# Mutating a nanobody against L-rhamnose mutarotase

The target was L-rhamnose mutarotase from Burkholderia orbicola.

Target sequence: METIAFRMHLHPGKRDEYRRRHDAIWPELADALRAAGISDYWIFLDDDTHHLFAVLKRPADHRIAQLAETDVMRRWWAYMADLMATGPDGRPVEKALEPMFHLE

Starting nanobody, numbered sequentially along the chain: QVQLQESGGGLVQAGGSLRLSCAASGSTDRINSMGWYRQAPGKEREFVAGITRSGSTDYADSVKGRFTISRDNDTVYLQMNSLKPEDTAVYYCAAEDKDSLSLAAGWSYWGQGTQVTVSS

Backbone model:
Amino acid sequence: METIAFRMHLHPGKRDEYRRRHDAIWPELADALRAAGISDYWIFLDDDTHHLFAVLKRPADHRIAQLAETDVMRRWWAYMADLMATGPDGRPVEKALEPMFHLE
Amino acid sequence: QVQLQESGGGLVQAGGSLRLSCAASGSTDRINSMGWYRQAPGKEREFVAGITRSGSTDYADSVKGRFTISRDNDTVYLQMNSLKPEDTAVYYCAAEDKDSLSLAAGWSYWGQGTQVTVSS
């Protein structure tokens, strides 16, 4: 199991709607996330900068690249696109974060 | 730096078989999952099959039962049986960098593609 983190960018004023949509996450999407090997998935907001910080665990044998091409994942991204910065294909703009410290 | 090179494409009659190969070169210790995509003229590129480093496989519904992905170290294969004219496309090999550290990064390396044409 490894931990990864990345940053996304929420549009100003969208915090409550972002939280509401995730509180009502589609069961199909939740199942797809778990099937890809994702666990302990957290998203934190810094509301001063509108940065969203995602942290999750994945095994070495994860299927995250395949998940990104599934219908349910693409539909979720399209559904969320009005709340956050996206690339040309509608996927969230993401910045990988470097691990700087881990206390066991 | 990873380079991917596909081979094995060609012309085949409907009902026939082809086997595609994709050889990885360069910094191949960086490769995690590998897979196949295809793109027909005027259509979006679509997922065909994927395989993890440990050999776990996944398939698009349109090819389940007809196509088999397999992997031998840094070479990935796609056995295509019972081919249909609808399978006509350019087939692309793709590989995930093991340090892909987000959900939307997708596949880091892509081959040039190999043409598969299925005639009726």

All structures and outcomes here were computed by structure prediction, and no binding was measured.

## Trial 1: G50D

The nanobody's G50, in CDR2, only grazed target Q66. Aspartate there was predicted to stabilize the complex greatly, and G50D became the current lead.

D50 formed a salt bridge with target R63 and a hydrogen bond to Q66, so it probably helped by placing a complementary charge where there had been no side chain. Binder S56 also gained hydrogen bonds to R63, and binder R45 paired with target E69.

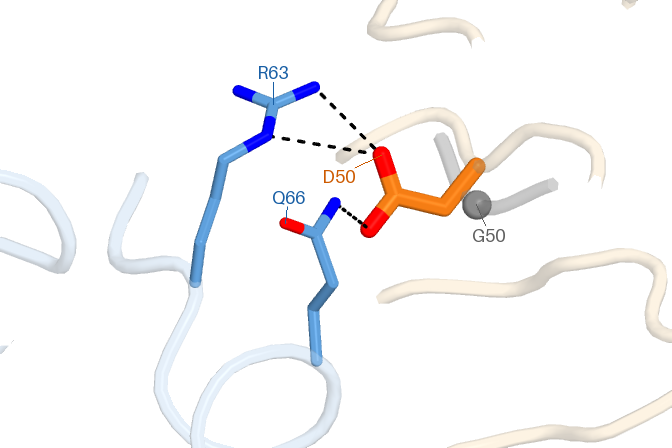
G50D beside target R63 and Q66, with the old residue in gray, the new one in orange and the target's residues in blue. Only one of the repeated predictions is pictured each time, with dashes for its possible hydrogen bonds; the description keeps to bonds found in a majority of the models.

## Trial 2: L103Y

L103, in CDR3, nestled among target F6, Y41, L56 and I64, its backbone hydrogen-bonded to E94. The tyrosine variant was inferior by the score and was dropped.

Y103 reached target M73 and W77 and hydrogen-bonded to Y41, but lost L56 and the E94 bond. Binder A104 lost contacts too, suggesting that the ring displaced the loop.

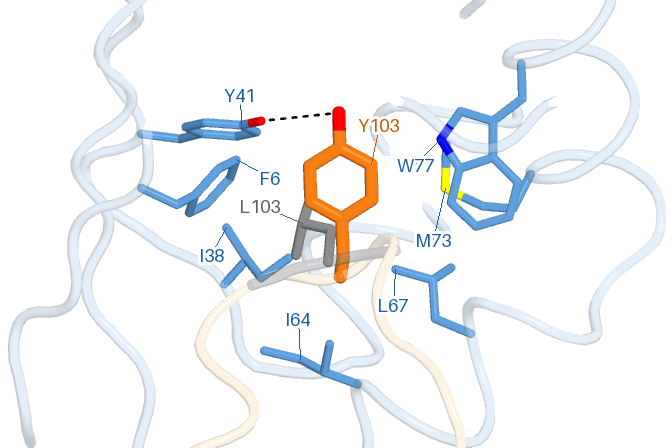
L103Y among target F6, Y41, I64, M73 and W77.

## Trial 3: A104K

A104, in CDR3, lay against target W77, R91 and E94, with backbone hydrogen bonds to the latter two. Lysine was predicted to be highly damaging.

K104 kept those neighbors but lost the backbone bond to E94, and binder S102 left target F6. A long, charged side chain near R91 may have fitted poorly.

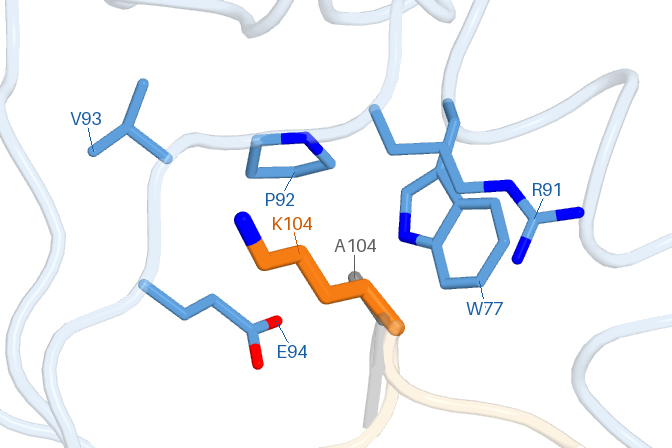
A104K with target W77, R91 and E94.

## Trial 4: A104W

Tryptophan next replaced the same alanine beside target W77, R91 and E94. By the score, it was inferior to the current lead.

W104 kept the backbone bonds and added target F6, I64, L67 and M73. However, binder S100 lost its bond to target R58, and binder S102 lost packing against F6 and E94. Accommodating the indole apparently cost contacts elsewhere in CDR3.

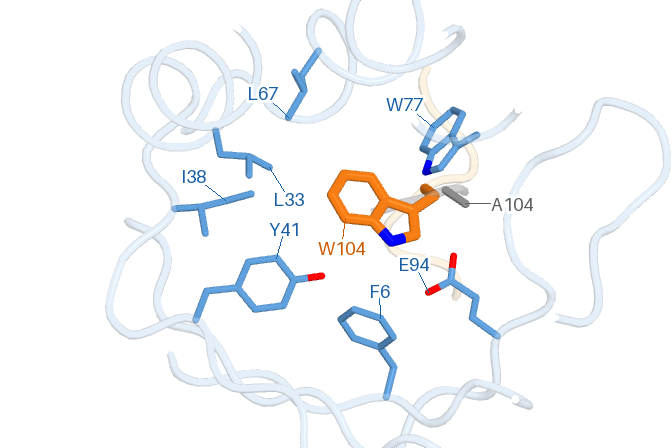
A104W with target F6, L67, W77 and E94.

## Trial 5: S56K/L101V

S56, in CDR2, hydrogen-bonded to target R63, while L101, in CDR3, brushed target I4, A5, F6, R58 and A96. The pair was predicted to be tolerated, with no real gain, and was not kept.

K56 gave up the R63 bonds, whereas V101 settled against target I4 and A96. The effects may have canceled, or both may have been small.

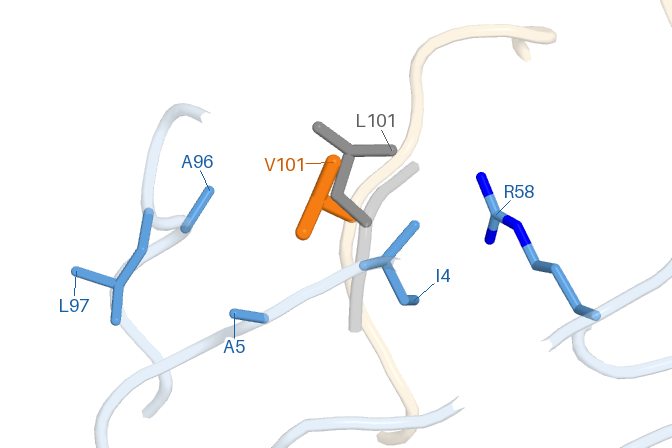
L101V near target I4, R58 and A96.

## Trial 6: A104Y/W107I

A104 adjoined target W77, R91 and E94. W107, also in CDR3, covered target A65, Q66 and E69 and hydrogen-bonded to the A65 backbone. Together the mutations were predicted to destabilize the complex severely.

The model gave no reliable placement for the new residues, so the contacts could not explain the loss or assign it to either mutation.

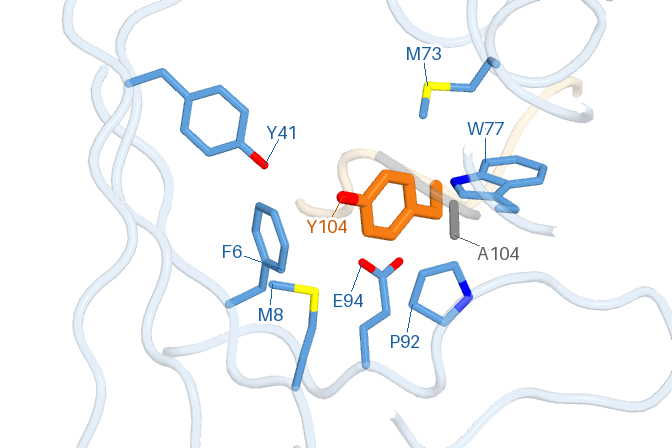
A104Y with target F6, W77 and E94.

## Trial 7: T57Q/L103S

T57, in CDR2, had only marginal contact with target R63, and L103 sat among target F6, Y41, L56 and I64. This variant was inferior by the score.

Q57 made a backbone hydrogen bond to R63, while S103 lost the leucine's partners and met target L67 and M73 instead. Leaving a hydrophobic pocket underfilled was the likelier cause, though it was not isolated.

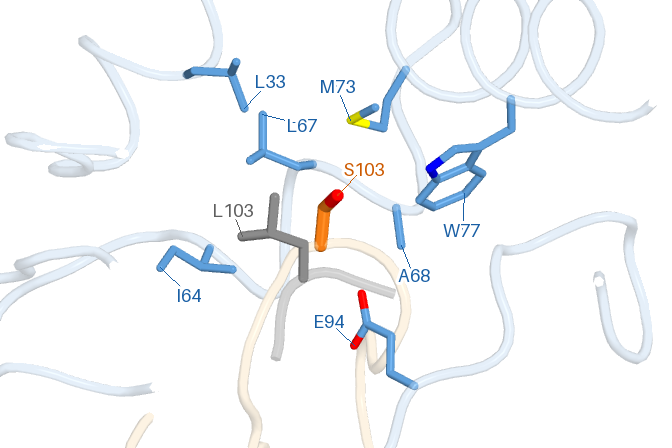
L103S near target I64, L67 and M73.

## Trial 8: L101F/L103I

L101 lay loosely by target I4 and its neighbors, while L103 occupied the pocket of target F6, Y41, L56 and I64. The combination was predicted to be advantageous and became the current lead, carrying G50D with it.

F101 rested on target I4. I103 kept the pocket contacts and added target I38 and W77, although the backbone bond to E94 disappeared. Better hydrophobic packing was a plausible reason, but neither mutation could be credited alone.

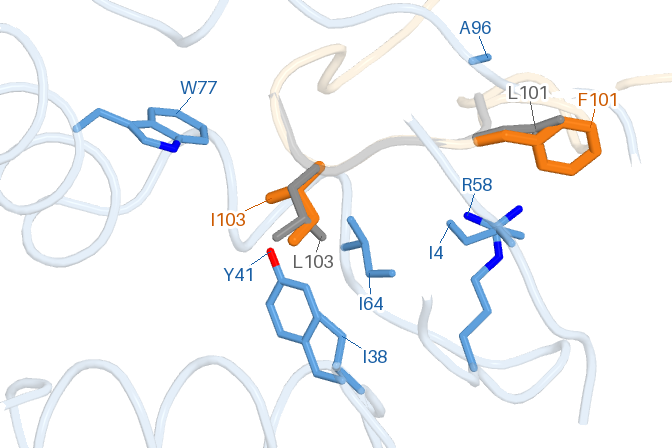
L101F/L103I with target I4, I38, Y41, I64 and W77.

## Trial 9: T57H/I103N

In the current lead, T57 made a backbone hydrogen bond to target R63, and I103 filled the hydrophobic pocket. The double mutant was far inferior by the score.

Its pose was too uncertain for contacts to be read. Burying a polar amide would be costly, in line with the serine variant at 103, but H57 may also have contributed.

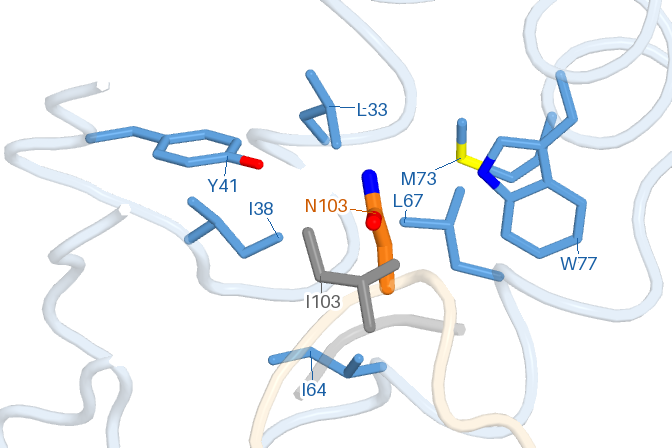
I103N with target I38, Y41, I64 and W77.

## Trial 10: D50G/F101G

D50 engaged target R63 and Q66, and F101 leaned on target I4. Glycine at both positions was predicted to destabilize the complex.

G50 had no lasting contact, G101 only skimmed the surface, and binder S56 and T57 lost their backbone bonds to R63. This agreed with the value of D50 in trial 1, although the missing phenyl ring could have mattered too.

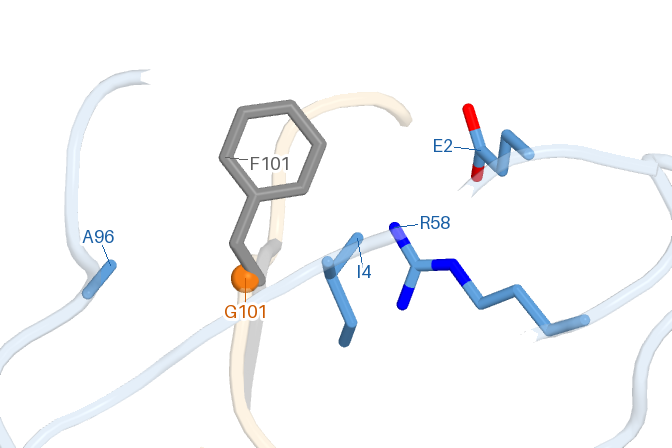
F101G near target I4, R58 and A96.

## Trial 11: S54K/A104N

S54, in CDR2, hydrogen-bonded to target D61, and A104 sat against target W77, R91 and E94. These mutations were predicted to be damaging.

K54 touched D61 without forming a salt bridge. N104 hydrogen-bonded to target W77 and E94, but binder I103 lost target L56 and W77. As with tryptophan at 104, new contacts seemed to come at a neighbor's expense, though the loss of the S54 bond was another candidate.

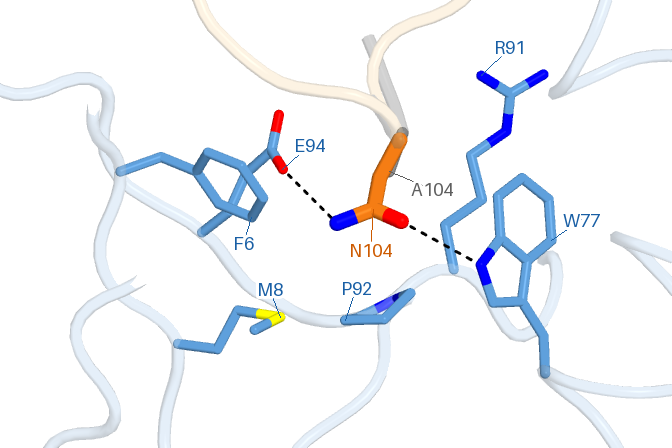
A104N with target W77, R91, P92 and E94.

## Trial 12: N32W/E96F

N32, in CDR1, hydrogen-bonded to the backbone of target A60, and the binder's E96, in CDR3, touched target A65. The score put the aromatic pair far below the current lead.

W32 lay against target A60 and D61, and F96 against A65, Q66 and E69. Binder F47 and D58 lost target Q66, and binder E44 came near the like-charged target D71. The added bulk probably shifted the whole nanobody.

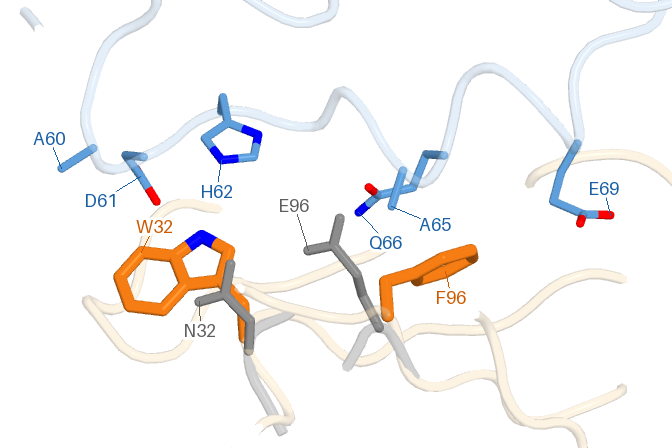
N32W/E96F with target A60, D61, A65, Q66 and E69, the old binder overlaid on the new pose.

## Trial 13: S102H/I103L

S102, in CDR3, touched target F6 and hydrogen-bonded to E94, next to I103 in the pocket. A large destabilization of the complex was predicted for this pair.

H102 kept a bond to E94 and reached target A96, while L103 lacked the isoleucine's contacts with target I38, L56 and W77. Leucine had served in earlier leads, which made histidine's bulk the stronger suspect.

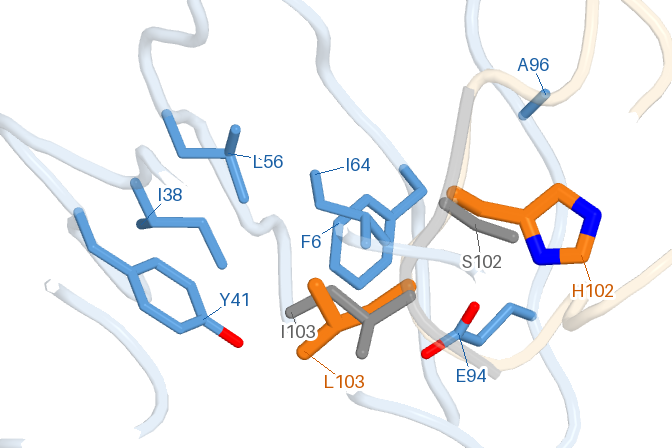
S102H/I103L with target F6, Y41, I64, E94 and A96.

## Trial 14: E96N/W107I

Binder E96 touched target A65, while W107 lay across target A65 and E69 and bonded to the A65 backbone. The result was inferior by the score.

N96 gained a hydrogen bond to target Q66. I107 still touched the helix but could not replace the indole's hydrogen bond, and binder F47 and D58 lost Q66. Either mutation could have disturbed this patch.

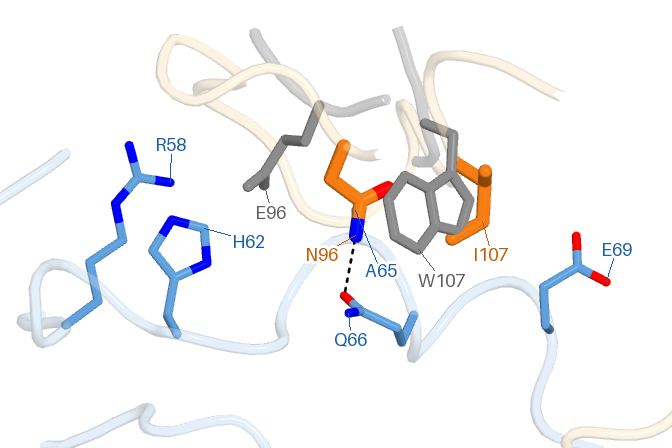
E96N/W107I beside target A65, Q66 and E69.

## Trial 15: W107V

This time W107, with its hold on target A65 and E69, was mutated alone. Valine was predicted to be severely damaging.

V107 retained only E69. The indole's broad face and its NH donor therefore seemed important, consistent with both variants containing W107I.

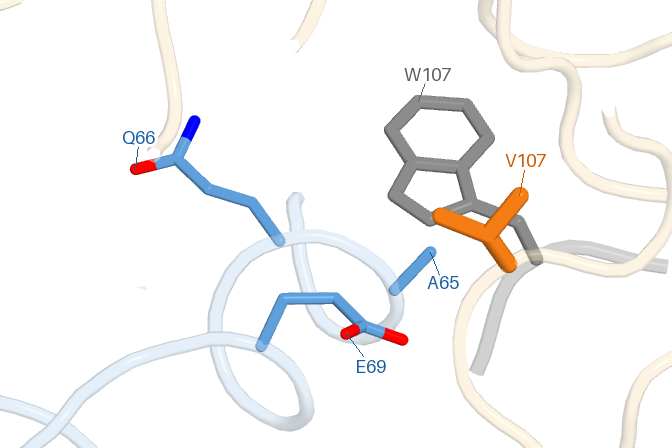
W107V beside target A65, Q66 and E69.

## Trial 16: S102W

S102, beside target F6 and hydrogen-bonded to E94, became tryptophan. This single mutation was far inferior by the score.

W102 contacted target F6, E94 and A96 but lost the hydrogen bond. Since the histidine variant had kept such a bond and still fared badly, excess size was the better shared explanation.

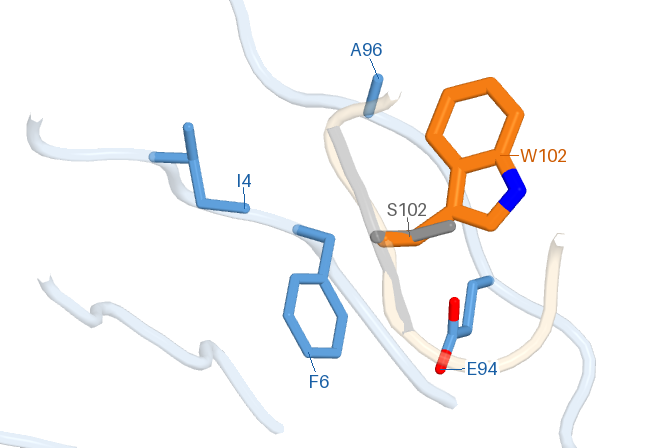
S102W with target F6, E94 and A96.

## Trial 17: T52A/S102K

T52, in CDR2, hydrogen-bonded to target D61, as S102 did to target E94. The two mutations were predicted to destabilize the complex strongly.

A52 still touched D61, but both it and binder S54 lacked hydrogen bonds there. K102 left target F6 and lay along E94, K95 and A96 without a salt bridge. Both sites lost polar anchoring, so either could have been responsible.

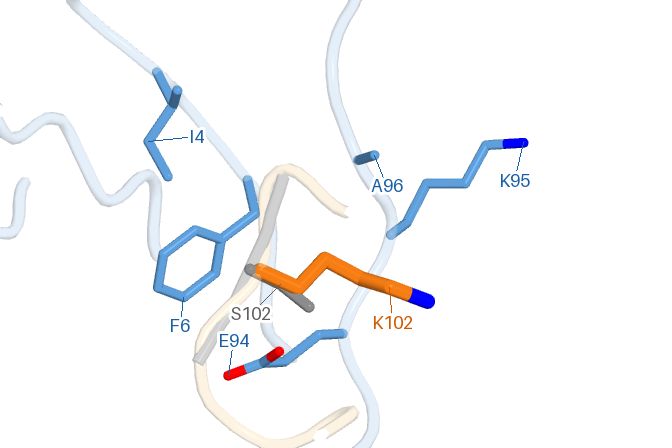
S102K with target F6, E94, K95 and A96.

## Trial 18: T57M

T57 bonded to target R63 through its backbone. Methionine was predicted to be neutral, and the current lead stayed unchanged.

M57 made only glancing contact with R63, suggesting that the backbone bond was dispensable.

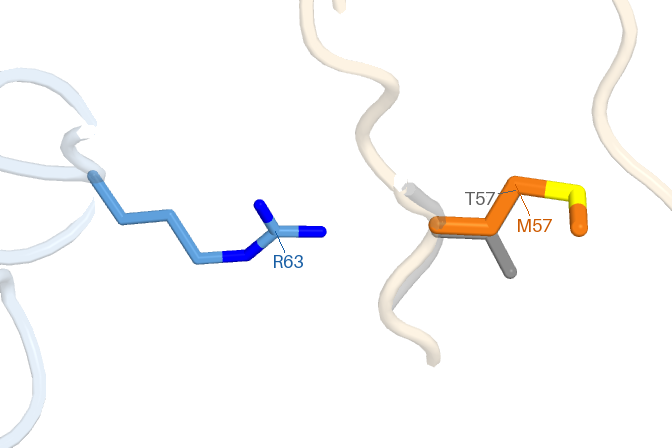
T57M next to target R63.

## Trial 19: E96L/S102T

Binder E96 touched target A65, and S102 contacted target F6 and E94. This pair was superior by the score and became the current lead.

L96 stayed against A65, plausibly a better match for that nonpolar side chain. T102 kept the E94 hydrogen bond and added target A96 with just one extra methyl, while binder I103 regained its backbone bond to E94. The mutations were not tested separately.

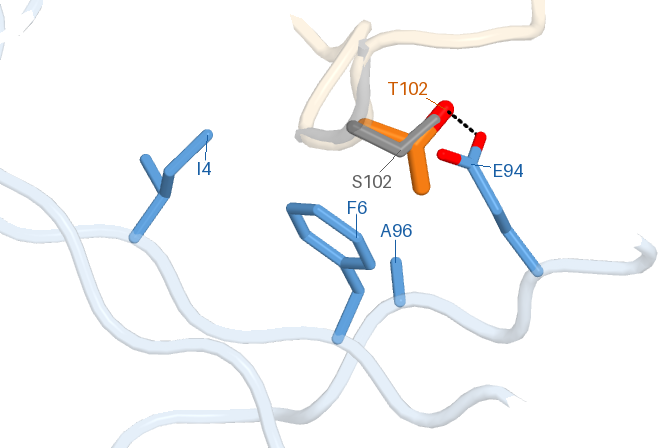
S102T with target F6, E94 and A96.

## The final design and what the target wants

The best design carried G50D/E96L/L101F/S102T/L103I and was far superior to the start by the score, with a confidently predicted interface.

Final sequence: QVQLQESGGGLVQAGGSLRLSCAASGSTDRINSMGWYRQAPGKEREFVADITRSGSTDYADSVKGRFTISRDNDTVYLQMNSLKPEDTAVYYCAALDKDSFTIAAGWSYWGQGTQVTVSS

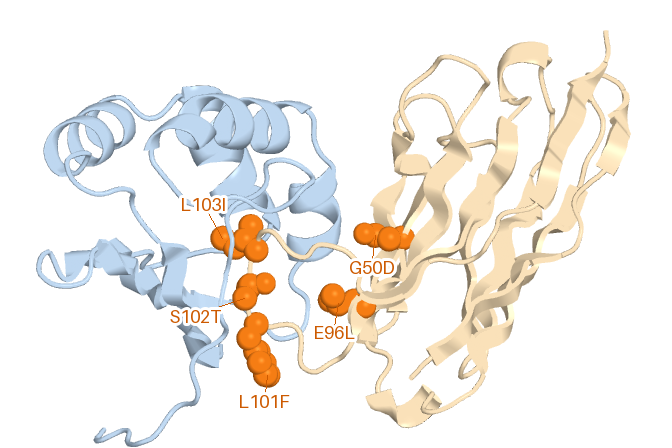
The final complex, with the target in pale blue, the binder in pale orange and the side chains that differ from the start as orange spheres.

In CDR3, the predictions favored an aliphatic residue at 103, with isoleucine filling the pocket of target F6, Y41, L56, I64 and W77. They favored small neighbors: serine or threonine at 102 to hydrogen-bond with target E94, and alanine at 104, whose backbone bonded to target R91 and E94. Tryptophan was preferred at 107, against target A65 and E69. Binder F101 and L96 added nonpolar contact with target I4 and A65, though each was supported only as part of a pair.

In CDR2, the predictions favored polar partners: above all aspartate at 50 for target R63 and Q66, and probably the hydroxyls of T52 and S54 for target D61. Position 57 tolerated methionine. Framework E44 and R45, never mutated, formed salt bridges with target R74 and E69.

The predictions argued against enlarging 104, putting bulky residues at 102, placing tyrosine or small polar residues at 103, and shrinking W107. Extra contacts from one side chain often came with losses at its neighbors and a less favorable prediction.